The target is an Rpn family recombination-promoting nuclease/putative transposase from Holdemanella, possibly just one domain of it.

Target sequence: MRSANLLNDFAFKYVFGEDCKEANDALKSLLTVFLERKVNHVIVKNSEMVKDYSKMKNSRLNLLVEFDDQTTVDLEMQLRQTKDHLPNRFNYYLARLHGSQDMEGKSYSQLKETIVMIFFNLILVDDDEICSTFTMRKWSGIPFVKESEDCMKLITVEMPKVDLKKPLSDMNEQEKMIYYFLNCHKGMDDSKIKVMIESDGMIQMLEKRVETISDDRWKKIIEDFRKLHENDDVSI

Starting nanobody, numbered sequentially along the chain: EVKLVESGGGLVQPGGSLRLSCAASGSIFGFFSVGWYRQTPGKQRDLVADIILSSLAFYGDSVKGRFTISRDNTKNTVYLQMNSLKPEDTAVYYCYGEAFGQGEYWGQGTQVTVSS

Backbone model:
Amino acid sequence: MRSANLLNDFAFKYVFGEDCKEANDALKSLLTVFLERKVNHVIVKNSEMVKDYSKMKNSRLNLLVEFDDQTTVDLEMQLRQTKDHLPNRFNYYLARLHGSQDMEGKSYSQLKETIVMIFFNLILVDDDEICSTFTMRKWSGIPFVKESEDCMKLITVEMPKVDLKKPLSDMNEQEKMIYYFLNCHKGMDDSKIKVMIESDGMIQMLEKRVETISDDRWKKIIEDFRKLHENDDVSI
Amino acid sequence: EVKLVESGGGLVQPGGSLRLSCAASGSIFGFFSVGWYRQTPGKQRDLVADIILSSLAFYGDSVKGRFTISRDNTKNTVYLQMNSLKPEDTAVYYCYGEAFGQGEYWGQGTQVTVSS
Repeated sequence: MRSANLLNDFAFKYVFGEDCKEANDALKSLLTVFLERKVNHVIVKNSEMVKDYSKMKNSRLNLLVEFDDQTTVDLEMQLRQTKDHLPNRFNYYLARLHGSQDMEGKSYSQLKETIVMIFFNLILVDDDEICSTFTMRKWSGIPFVKESEDCMKLITVEMPKVDLKKPLSDMNEQEKMIYYFLNCHKGMDDSKIKVMIESDGMIQMLEKRVETISDDRWKKIIEDFRKLHENDDVSI
Repeated sequence: EVKLVESGGGLVQPGGSLRLSCAASGSIFGFFSVGWYRQTPGKQRDLVADIILSSLAFYGDSVKGRFTISRDNTKNTVYLQMNSLKPEDTAVYYCYGEAFGQGEYWGQGTQVTVSS
């Protein structure tokens, strides 16, 4: 049994954020699942931070991803309860990222799509939606821009909304990936993980990537993760 | 290594139906994407339909509502059911797959001709 799962920020960035074929395959699968659209090619813009463990430890733990030359995604993990005003923080990230595009000599119709996607290990909204997309709207709920033309999106994935006890046959792609995130450290000791590794090509690919984390790297990740928890009020 | 072999092409009248099959020589279990592209002479290959991961199906705009893609992992076969065929659907249809860690595979193509 591994000592950490994919909720660990360092493990997440290693699996999805390295500039290599295996991590790119994992990342485009993650984005395809949660955007519900085909993602063909990914470029991790902050991959140098992923390769430099020391920098990753001391910096904002996010993945900045450009895909298919059309969209930039800021992938975030929010694992802990916080006193911070989370909606304001992520709105700030979205606005800054979208506003950073170079528009000199360009029409506003040329703005590229910007997404902030956050994986929460907490519940934000009391409903059944695991994955939600937020856009600018009138107070009546009417969108300011047609969805097909909206280039600023906040996407939330509320991982605790997955019913971990239901049969695999009732889980969709999003639920399977979330289950794997939460339980991959159990490996073959978890019956659902065992079945998924043997029968689901996406999960098998993810497991092969996770297996490349060396024992020494796991020990370092675990120690750094424990130190982060000792300094925070959030229990995992 | 996987080989993809198409079958089921042919001549059909407008409004007719045709079912293409793509047999893989190995498991398509570990594919990110399996599907179909088509090409008319002098043009680039266009996406017709594919299945991403286990069940996420995507279609080109010109075929939505008329074509249905499916896969049978036990037979390592991908199907394209083509209904309400139009002359503009005339093309060589290629089976396509992208395997995790291995890259792209293409079939040899099968001709579909829609003509009265």

Every structure and binding outcome here is computed, and none is measured in an experiment.

The first variant changes Phe32 to Leu in the nanobody's CDR1, where the ring rests against the target's Lys28. The predicted verdict is a weaker binder, so Phe32 stays. Leu still reaches Lys28 and adds the target's Ser29, while the nanobody's Tyr37 gains a hydrogen bond to Lys38 and its Leu56 meets Val33. Those contacts don't explain the drop, though a flat ring may cover the hydrocarbon stem of Lys28 better than a branched side chain does.

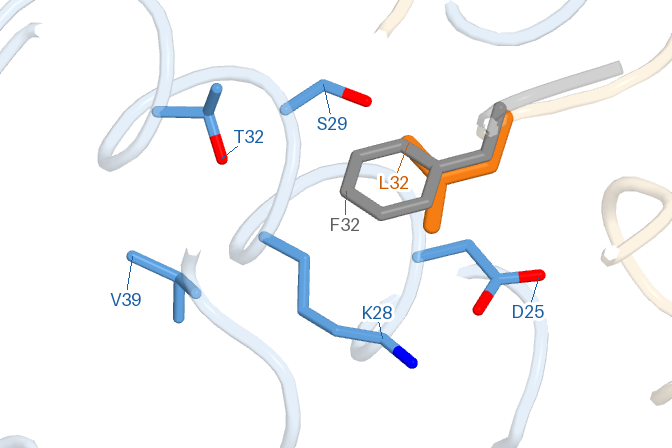
Phe32 to Leu near the target's Lys28, Ser29 and Thr32, with the old side chain gray, the new one orange and target residues blue. The close-ups each come from a single predicted structure, whose polar contacts are dashed; the description keeps to bonds found in a majority of the models.

Next is Ile52 to Pro, at a CDR2 position that sits against the target's Thr32 and Lys38. The modelled interaction suffers badly, and Ile52 is retained. No reliable binding arrangement emerges, so there are no new contacts to inspect. Proline removes a backbone NH and restricts the backbone angles, which could distort the start of CDR2.

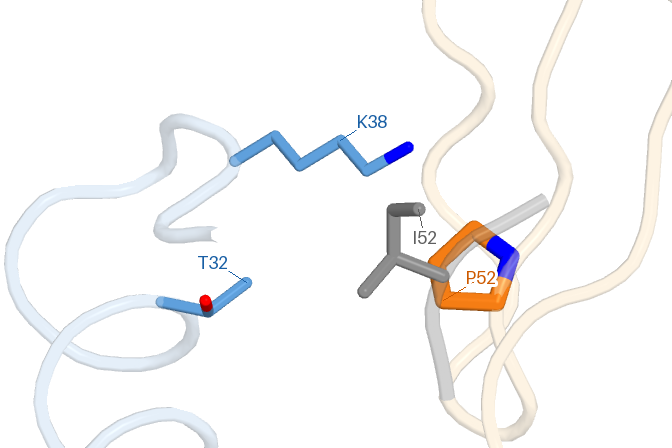
Ile52 to Pro, overlaid on the earlier design's pose, with the target's Thr32 and Lys38.

Gly101 in CDR3 meets the target through a backbone hydrogen bond to Asp25. When it comes to Gly101 to Phe, predicted binding gets better, and this variant becomes the working design. The hydrogen bond survives, and the new ring lies against the target's Glu22, Asp25, Met205 and Lys208, while the neighboring nanobody residue Phe100 lets go of Asp25. The likely gain is that Phe fills space glycine left empty. Even a patch full of charged residues can suit a ring, because their carbon stems, together with a methionine, offer nonpolar surface.

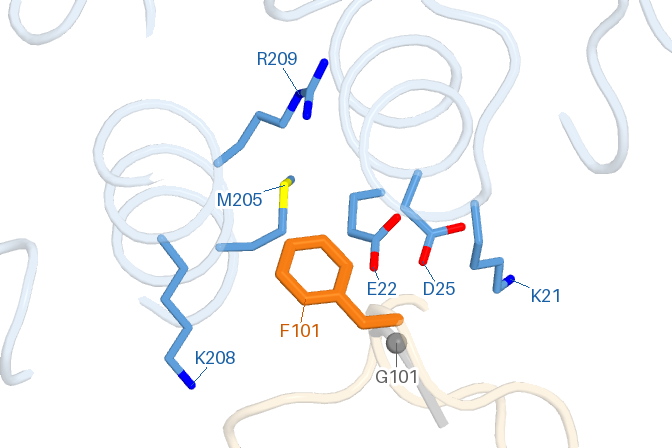
Gly101 to Phe among the target's Glu22, Asp25, Met205 and Lys208.

Phe101 to Arg then replaces that ring, which spans the target's Glu22, Asp25, Met205 and Lys208, with a positive charge. Predicted affinity worsens sharply, so the working design keeps Phe101. Arg forms a salt bridge with Glu22 and preserves the backbone bond to Asp25, but it no longer touches Met205 or Lys208. Elsewhere the contacts shuffle, with the nanobody's Phe58 leaving Lys38 and its Phe100 trading Gly201 for Asp25. An exposed salt bridge is probably poor compensation for the lost packing, and the target's Lys208 may repel the new charge.

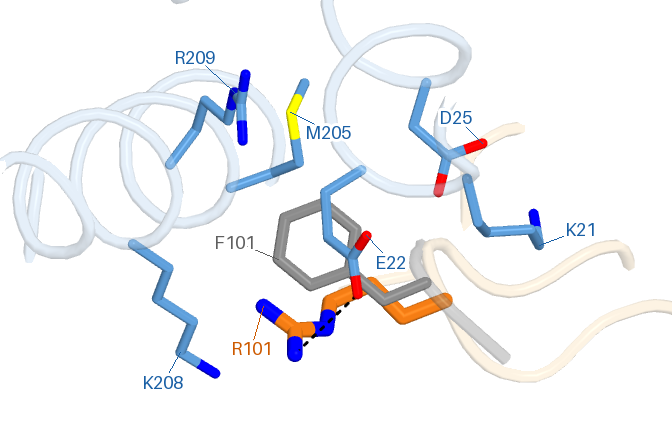
Phe101 to Arg with the target's Glu22, Asp25, Met205 and Lys208.

Ile52 to Val removes one carbon from the nanobody side chain that touches the target's Thr32 and Lys38. Predicted affinity rises relative to the working design, and Val52 is carried forward. Val holds on to Lys38, while contact with Thr32 passes to the nanobody's Leu53. A smaller residue with the same branching may let CDR2 settle more comfortably against the target's helix.

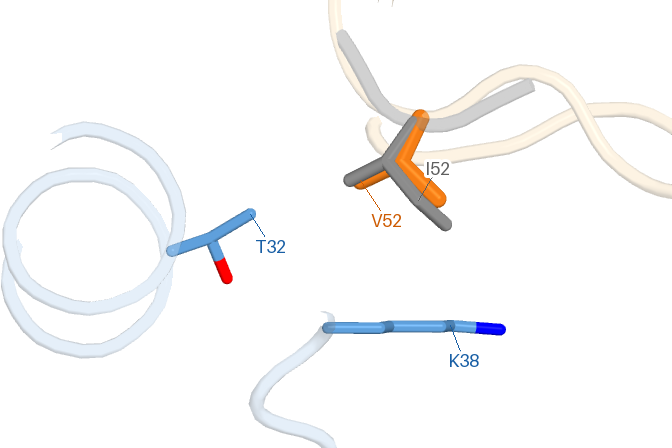
Ile52 to Val beside the target's Thr32 and Lys38.

The next variant combines Phe29 to Ser, Ser54 to Lys, Phe100 to Met and Phe101 to Lys. In the working design, Phe29 covers the target's Glu198 through Gly201 plus Gln204, and Ser54 hydrogen bonds to Glu173. Phe100 rests on the target's Met202 and Met205, with Phe101 alongside on Glu22, Asp25, Met205 and Lys208. The computed verdict is a severely impaired binder, and none of these mutations is kept. The model finds no convincing way to dock it. Removing so much aromatic surface is a plausible cause, and Lys101 echoes the earlier arginine, but the blame can't be assigned to any one change.

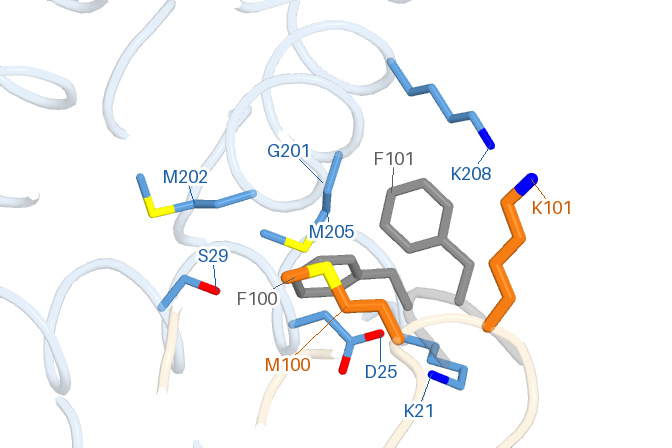
Phe100 to Met and Phe101 to Lys near the target's Asp25, Met202, Met205 and Lys208.

Phe29 to Leu, on its own, shrinks the CDR1 side chain lying across the target's Glu198, Ser199, Asp200, Gly201 and Gln204. The predicted interaction is essentially unaffected, and the working design stays as it is. Leu touches only Ser199. Since so much contact can go at no clear cost, the ring probably contributes little on this polar stretch.

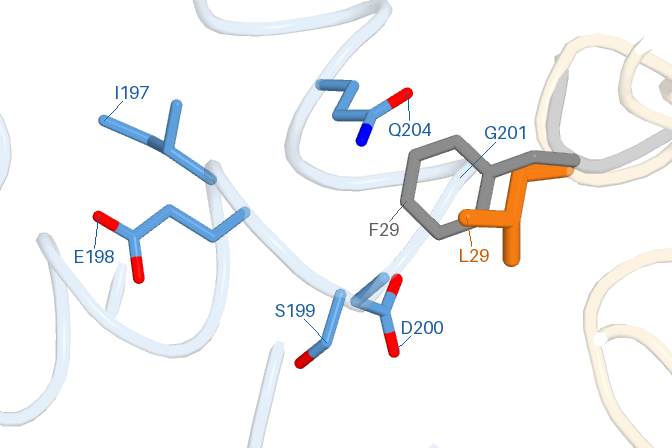
Phe29 to Leu beside the target's Glu198 through Gly201 and Gln204.

Another variant brings together Phe32 to Trp, Val52 to Gln, Ser54 to His and Phe101 to Tyr. At this stage Phe32 touches the target's Lys28 and Lys38, Val52 touches Lys38, Ser54 bonds to Glu173, and Phe101 occupies its patch between Glu22 and Lys208. With this set, modelled binding gets much worse, and the variant is dropped. It has no dependable bound structure. Every replacement is larger than the original, so crowding is a reasonable guess, but this doesn't show that any one of them would fail alone.

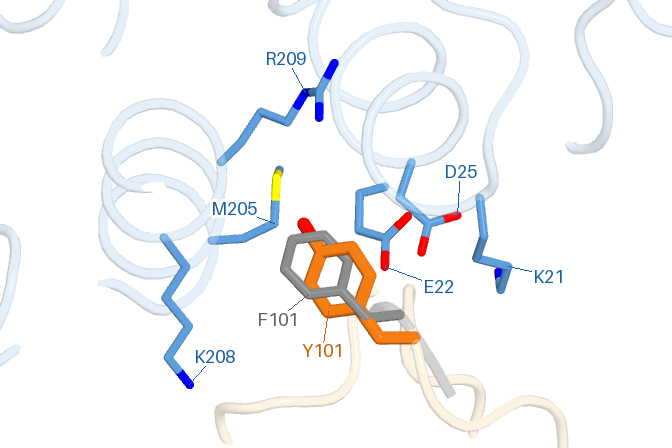
Phe101 to Tyr, superimposed on the earlier design's pose, with the target's Glu22, Asp25, Met205 and Lys208.

Phe29 to Leu returns, now with Leu53 to Val, Phe100 to Tyr and Gln102 to Glu. Beforehand, Phe29 lies on the target's Glu198 through Gly201 and Gln204, Leu53 on Thr32 and Met202, and Phe100 on Met202 and Met205, while Gln102 only grazes Lys21. Predicted affinity improves, and the whole set enters the working design.

Val53 keeps the target's Thr32 and Met202 and adds Ser29 and Val33. Tyr100 stays on both methionines, Leu29 touches Ser199 and Gly201, and Glu102 remains at the fringe of Lys21. The nanobody's Phe32 also gains the target's Ser29, its Ser33 hydrogen bonds to Lys38, and its Ser54 switches from Glu173 to Asp200. That pattern suggests CDR1 and CDR2 seat more closely. Leu29 alone was neutral, but the variant can't tell us which mutation or combination earns the gain.

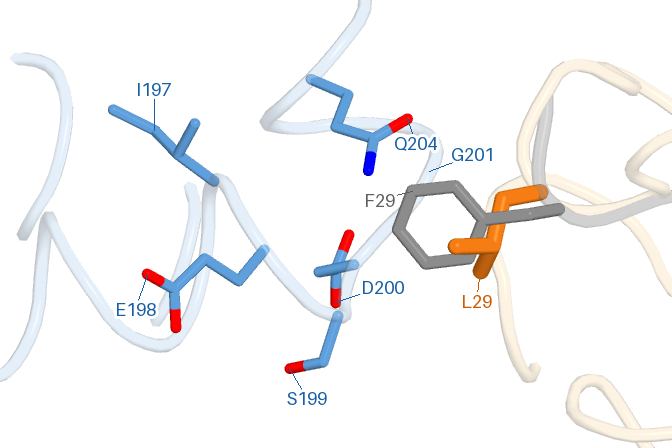
Phe29 to Leu in the combined variant, with the target's Ser199, Asp200, Gly201 and Gln204.

Leu56 to Phe enlarges a CDR2 residue that rests on the target's Thr32 and Glu173. Expected affinity stays about level, so Leu56 remains. The ring keeps Glu173 and swaps Thr32 for Val33 and Glu36. Meanwhile the nanobody's Phe32 and Ser33 lose Lys38, and its Val53 loses Val33. The new packing may simply offset what it displaces.

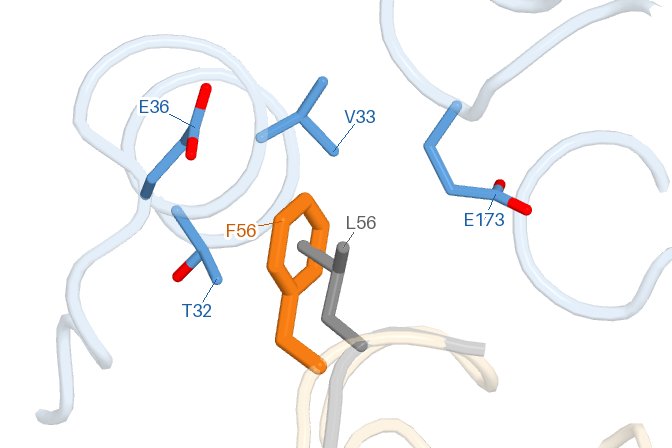
Leu56 to Phe near the target's Thr32, Val33, Glu36 and Glu173.

Leu56 to Ile changes the branching at the same position, again starting from contacts with the target's Thr32 and Glu173. The prediction is a roughly equivalent binder, and the mutation isn't adopted. Ile only brushes Thr32, Val33 and Glu173, and the nanobody's Phe32 comes off Lys38. Taken with the Phe result, this suggests that position 56 accepts various hydrophobic shapes and doesn't need a tight fit.

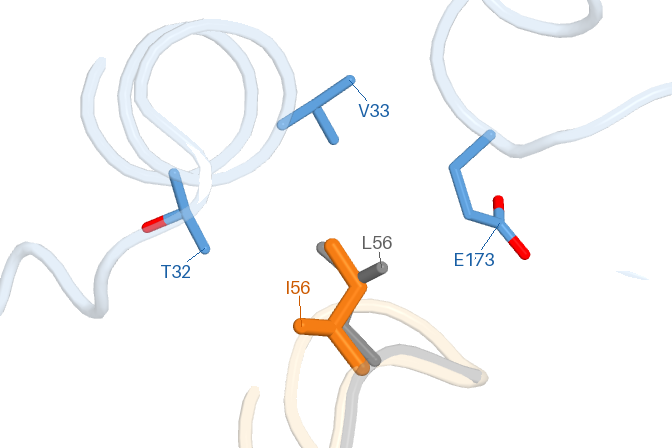
Leu56 to Ile near the target's Thr32, Val33 and Glu173.

Now take Asp50 to Arg, Val53 to Ala, Ser54 to Asp and Tyr100 to Phe together. Asp50 forms a salt bridge with the target's Lys38, and Val53 nestles among Ser29, Thr32, Val33 and Met202. Ser54 bonds to the target's Asp200, and Tyr100 covers Met202 and Met205. The predicted interaction suffers heavily, leaving the working design unchanged. No trustworthy complex is obtained. Charge repulsion is a likely contributor, since Arg50 would face a lysine and Asp54 another aspartate, and Ala53 would also give up packing. Phe100 seems a less likely culprit because earlier working designs carried it, but nothing here is isolated.

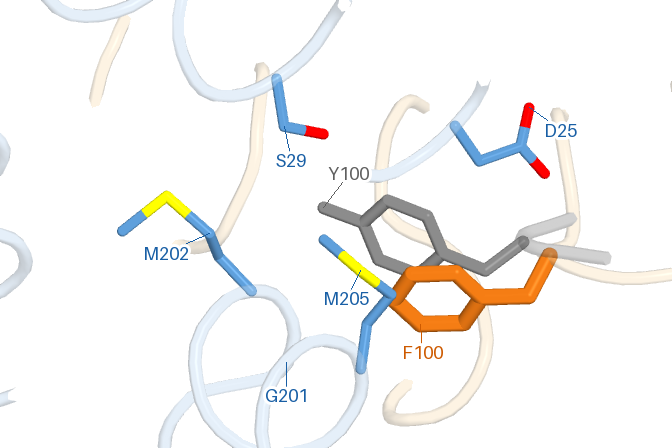
Tyr100 to Phe, placed on the earlier design's pose, with the target's Gly201, Met202 and Met205.

The following variant has Val53 to Leu, Ala57 to Lys, Ala99 to Val and Phe101 to Leu. Val53 touches the target's Ser29, Thr32, Val33 and Met202, Ala57 has no consistent partner, Ala99 skims Asp25, and Phe101 reaches Glu22, Asp25, Met205 and Lys208. Here predicted binding gets worse, and the set is discarded.

Leu53 meets the same target residues as Val did, while Lys57 and Val99 make no lasting contact. Leu101 keeps its backbone bond to the target's Asp25 but packs against Lys21 and Glu22, away from Met205 and Lys208. The nanobody's Ser54 also moves from Asp200 back to Glu173, and its Phe32 leaves Ser29. The retreat from Met205 and Lys208 resembles the Arg101 result, making Leu101 a suspect, though the other mutations may share the responsibility.

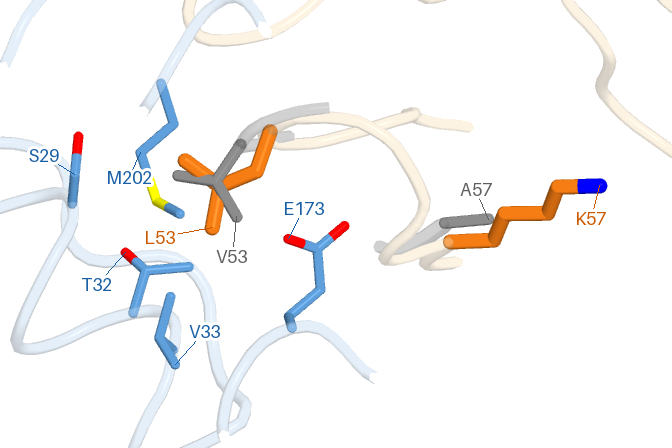
Val53 to Leu and Ala57 to Lys, with the target's Ser29, Thr32, Val33, Glu173 and Met202.

Tyr100 to Ile replaces the CDR3 ring that lies on the target's Met202 and Met205. Modelled affinity drops steeply, so Tyr100 stays. Ile keeps Met205 and touches Gly201 but loses Met202, and the nanobody's Ser54 loses its bond to Asp200. Methionine packs well against aromatic faces, and a short, branched side chain probably can't span both methionines as Phe and Tyr do. Being hydrophobic doesn't appear to be enough here.

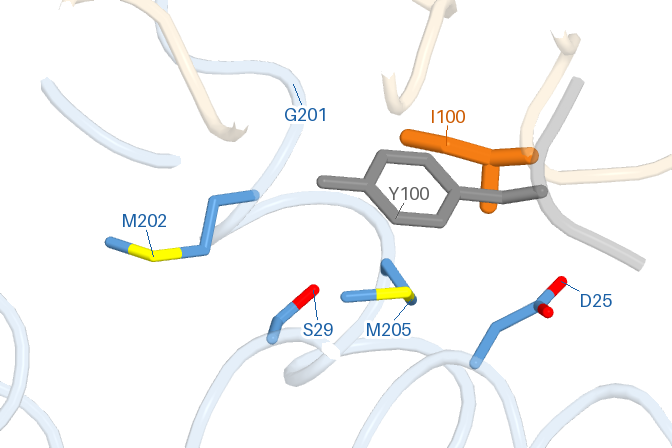
Tyr100 to Ile beside the target's Gly201, Met202 and Met205.

Phe58 to Leu alters the nanobody residue lying along the target's Glu36, Arg37 and Lys38 loop. Predicted affinity holds about level with the working design, which keeps Phe58. Leu retains only Lys38, but the nanobody's Leu56 leaves Glu173 and takes over Glu36 and Arg37, which may compensate. The nanobody's Ser54 and Ser55 lose their hydrogen bonds to Asp200 and Glu173 at no clear net cost, suggesting that these bonds are secondary.

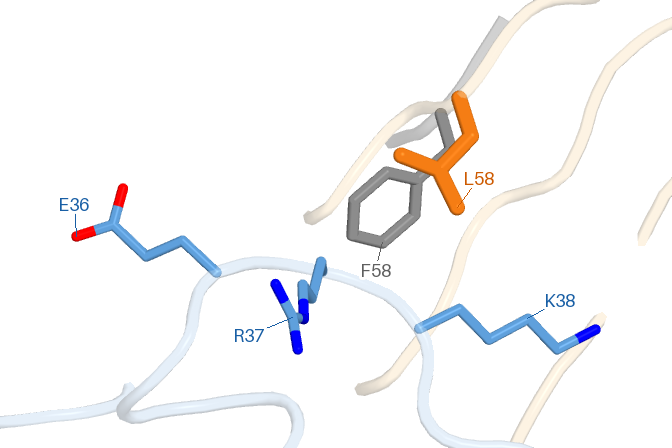
Phe58 to Leu along the target's Glu36, Arg37 and Lys38.

The best design overall carries Phe29 to Leu, Ile52 to Val, Leu53 to Val, Phe100 to Tyr, Gly101 to Phe and Gln102 to Glu. It is predicted to bind far better than the starting nanobody, and its interface is modelled with confidence.

Final sequence: EVKLVESGGGLVQPGGSLRLSCAASGSILGFFSVGWYRQTPGKQRDLVADIVVSSLAFYGDSVKGRFTISRDNTKNTVYLQMNSLKPEDTAVYYCYGEAYFEGEYWGQGTQVTVSS

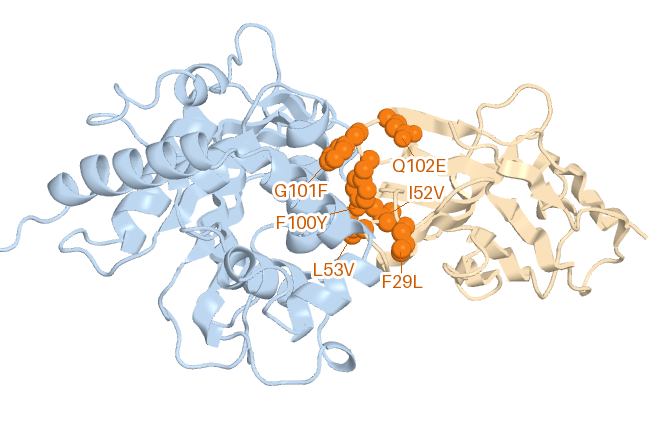
The whole final complex, with the target pale blue, the nanobody pale orange and the side chains that differ from the start shown as orange spheres.

For this target, the predictions most clearly favor neighboring aromatic rings in CDR3. Position 100 wants Tyr or Phe across the target's Met202 and Met205. Position 101 wants Phe reaching Met205 and Lys208 while its backbone bonds to Asp25. In CDR1, Phe32 is preferred over Leu against the target's Lys28.

In CDR2, the predictions favor compact hydrophobic residues near the target's Thr32, with Val at 52 supported on its own and Val at 53 only as part of a group. The nanobody's Asp50 and Glu98 pair with the target's Lys38 and Lys28, and its Ser33, Ser54 and Ser55 supply hydrogen bonds. These are reasonable to keep, although none is tested alone. Positions 29, 56 and 58 tolerate the hydrophobic swaps tried.

The predictions argue against Pro at 52, Ile at 100 and Arg at 101, even though that arginine gains a salt bridge. On the weaker evidence of combined mutations, they also discourage placing like charges opposite the target's Lys38 and Asp200, or enlarging several interface residues at once.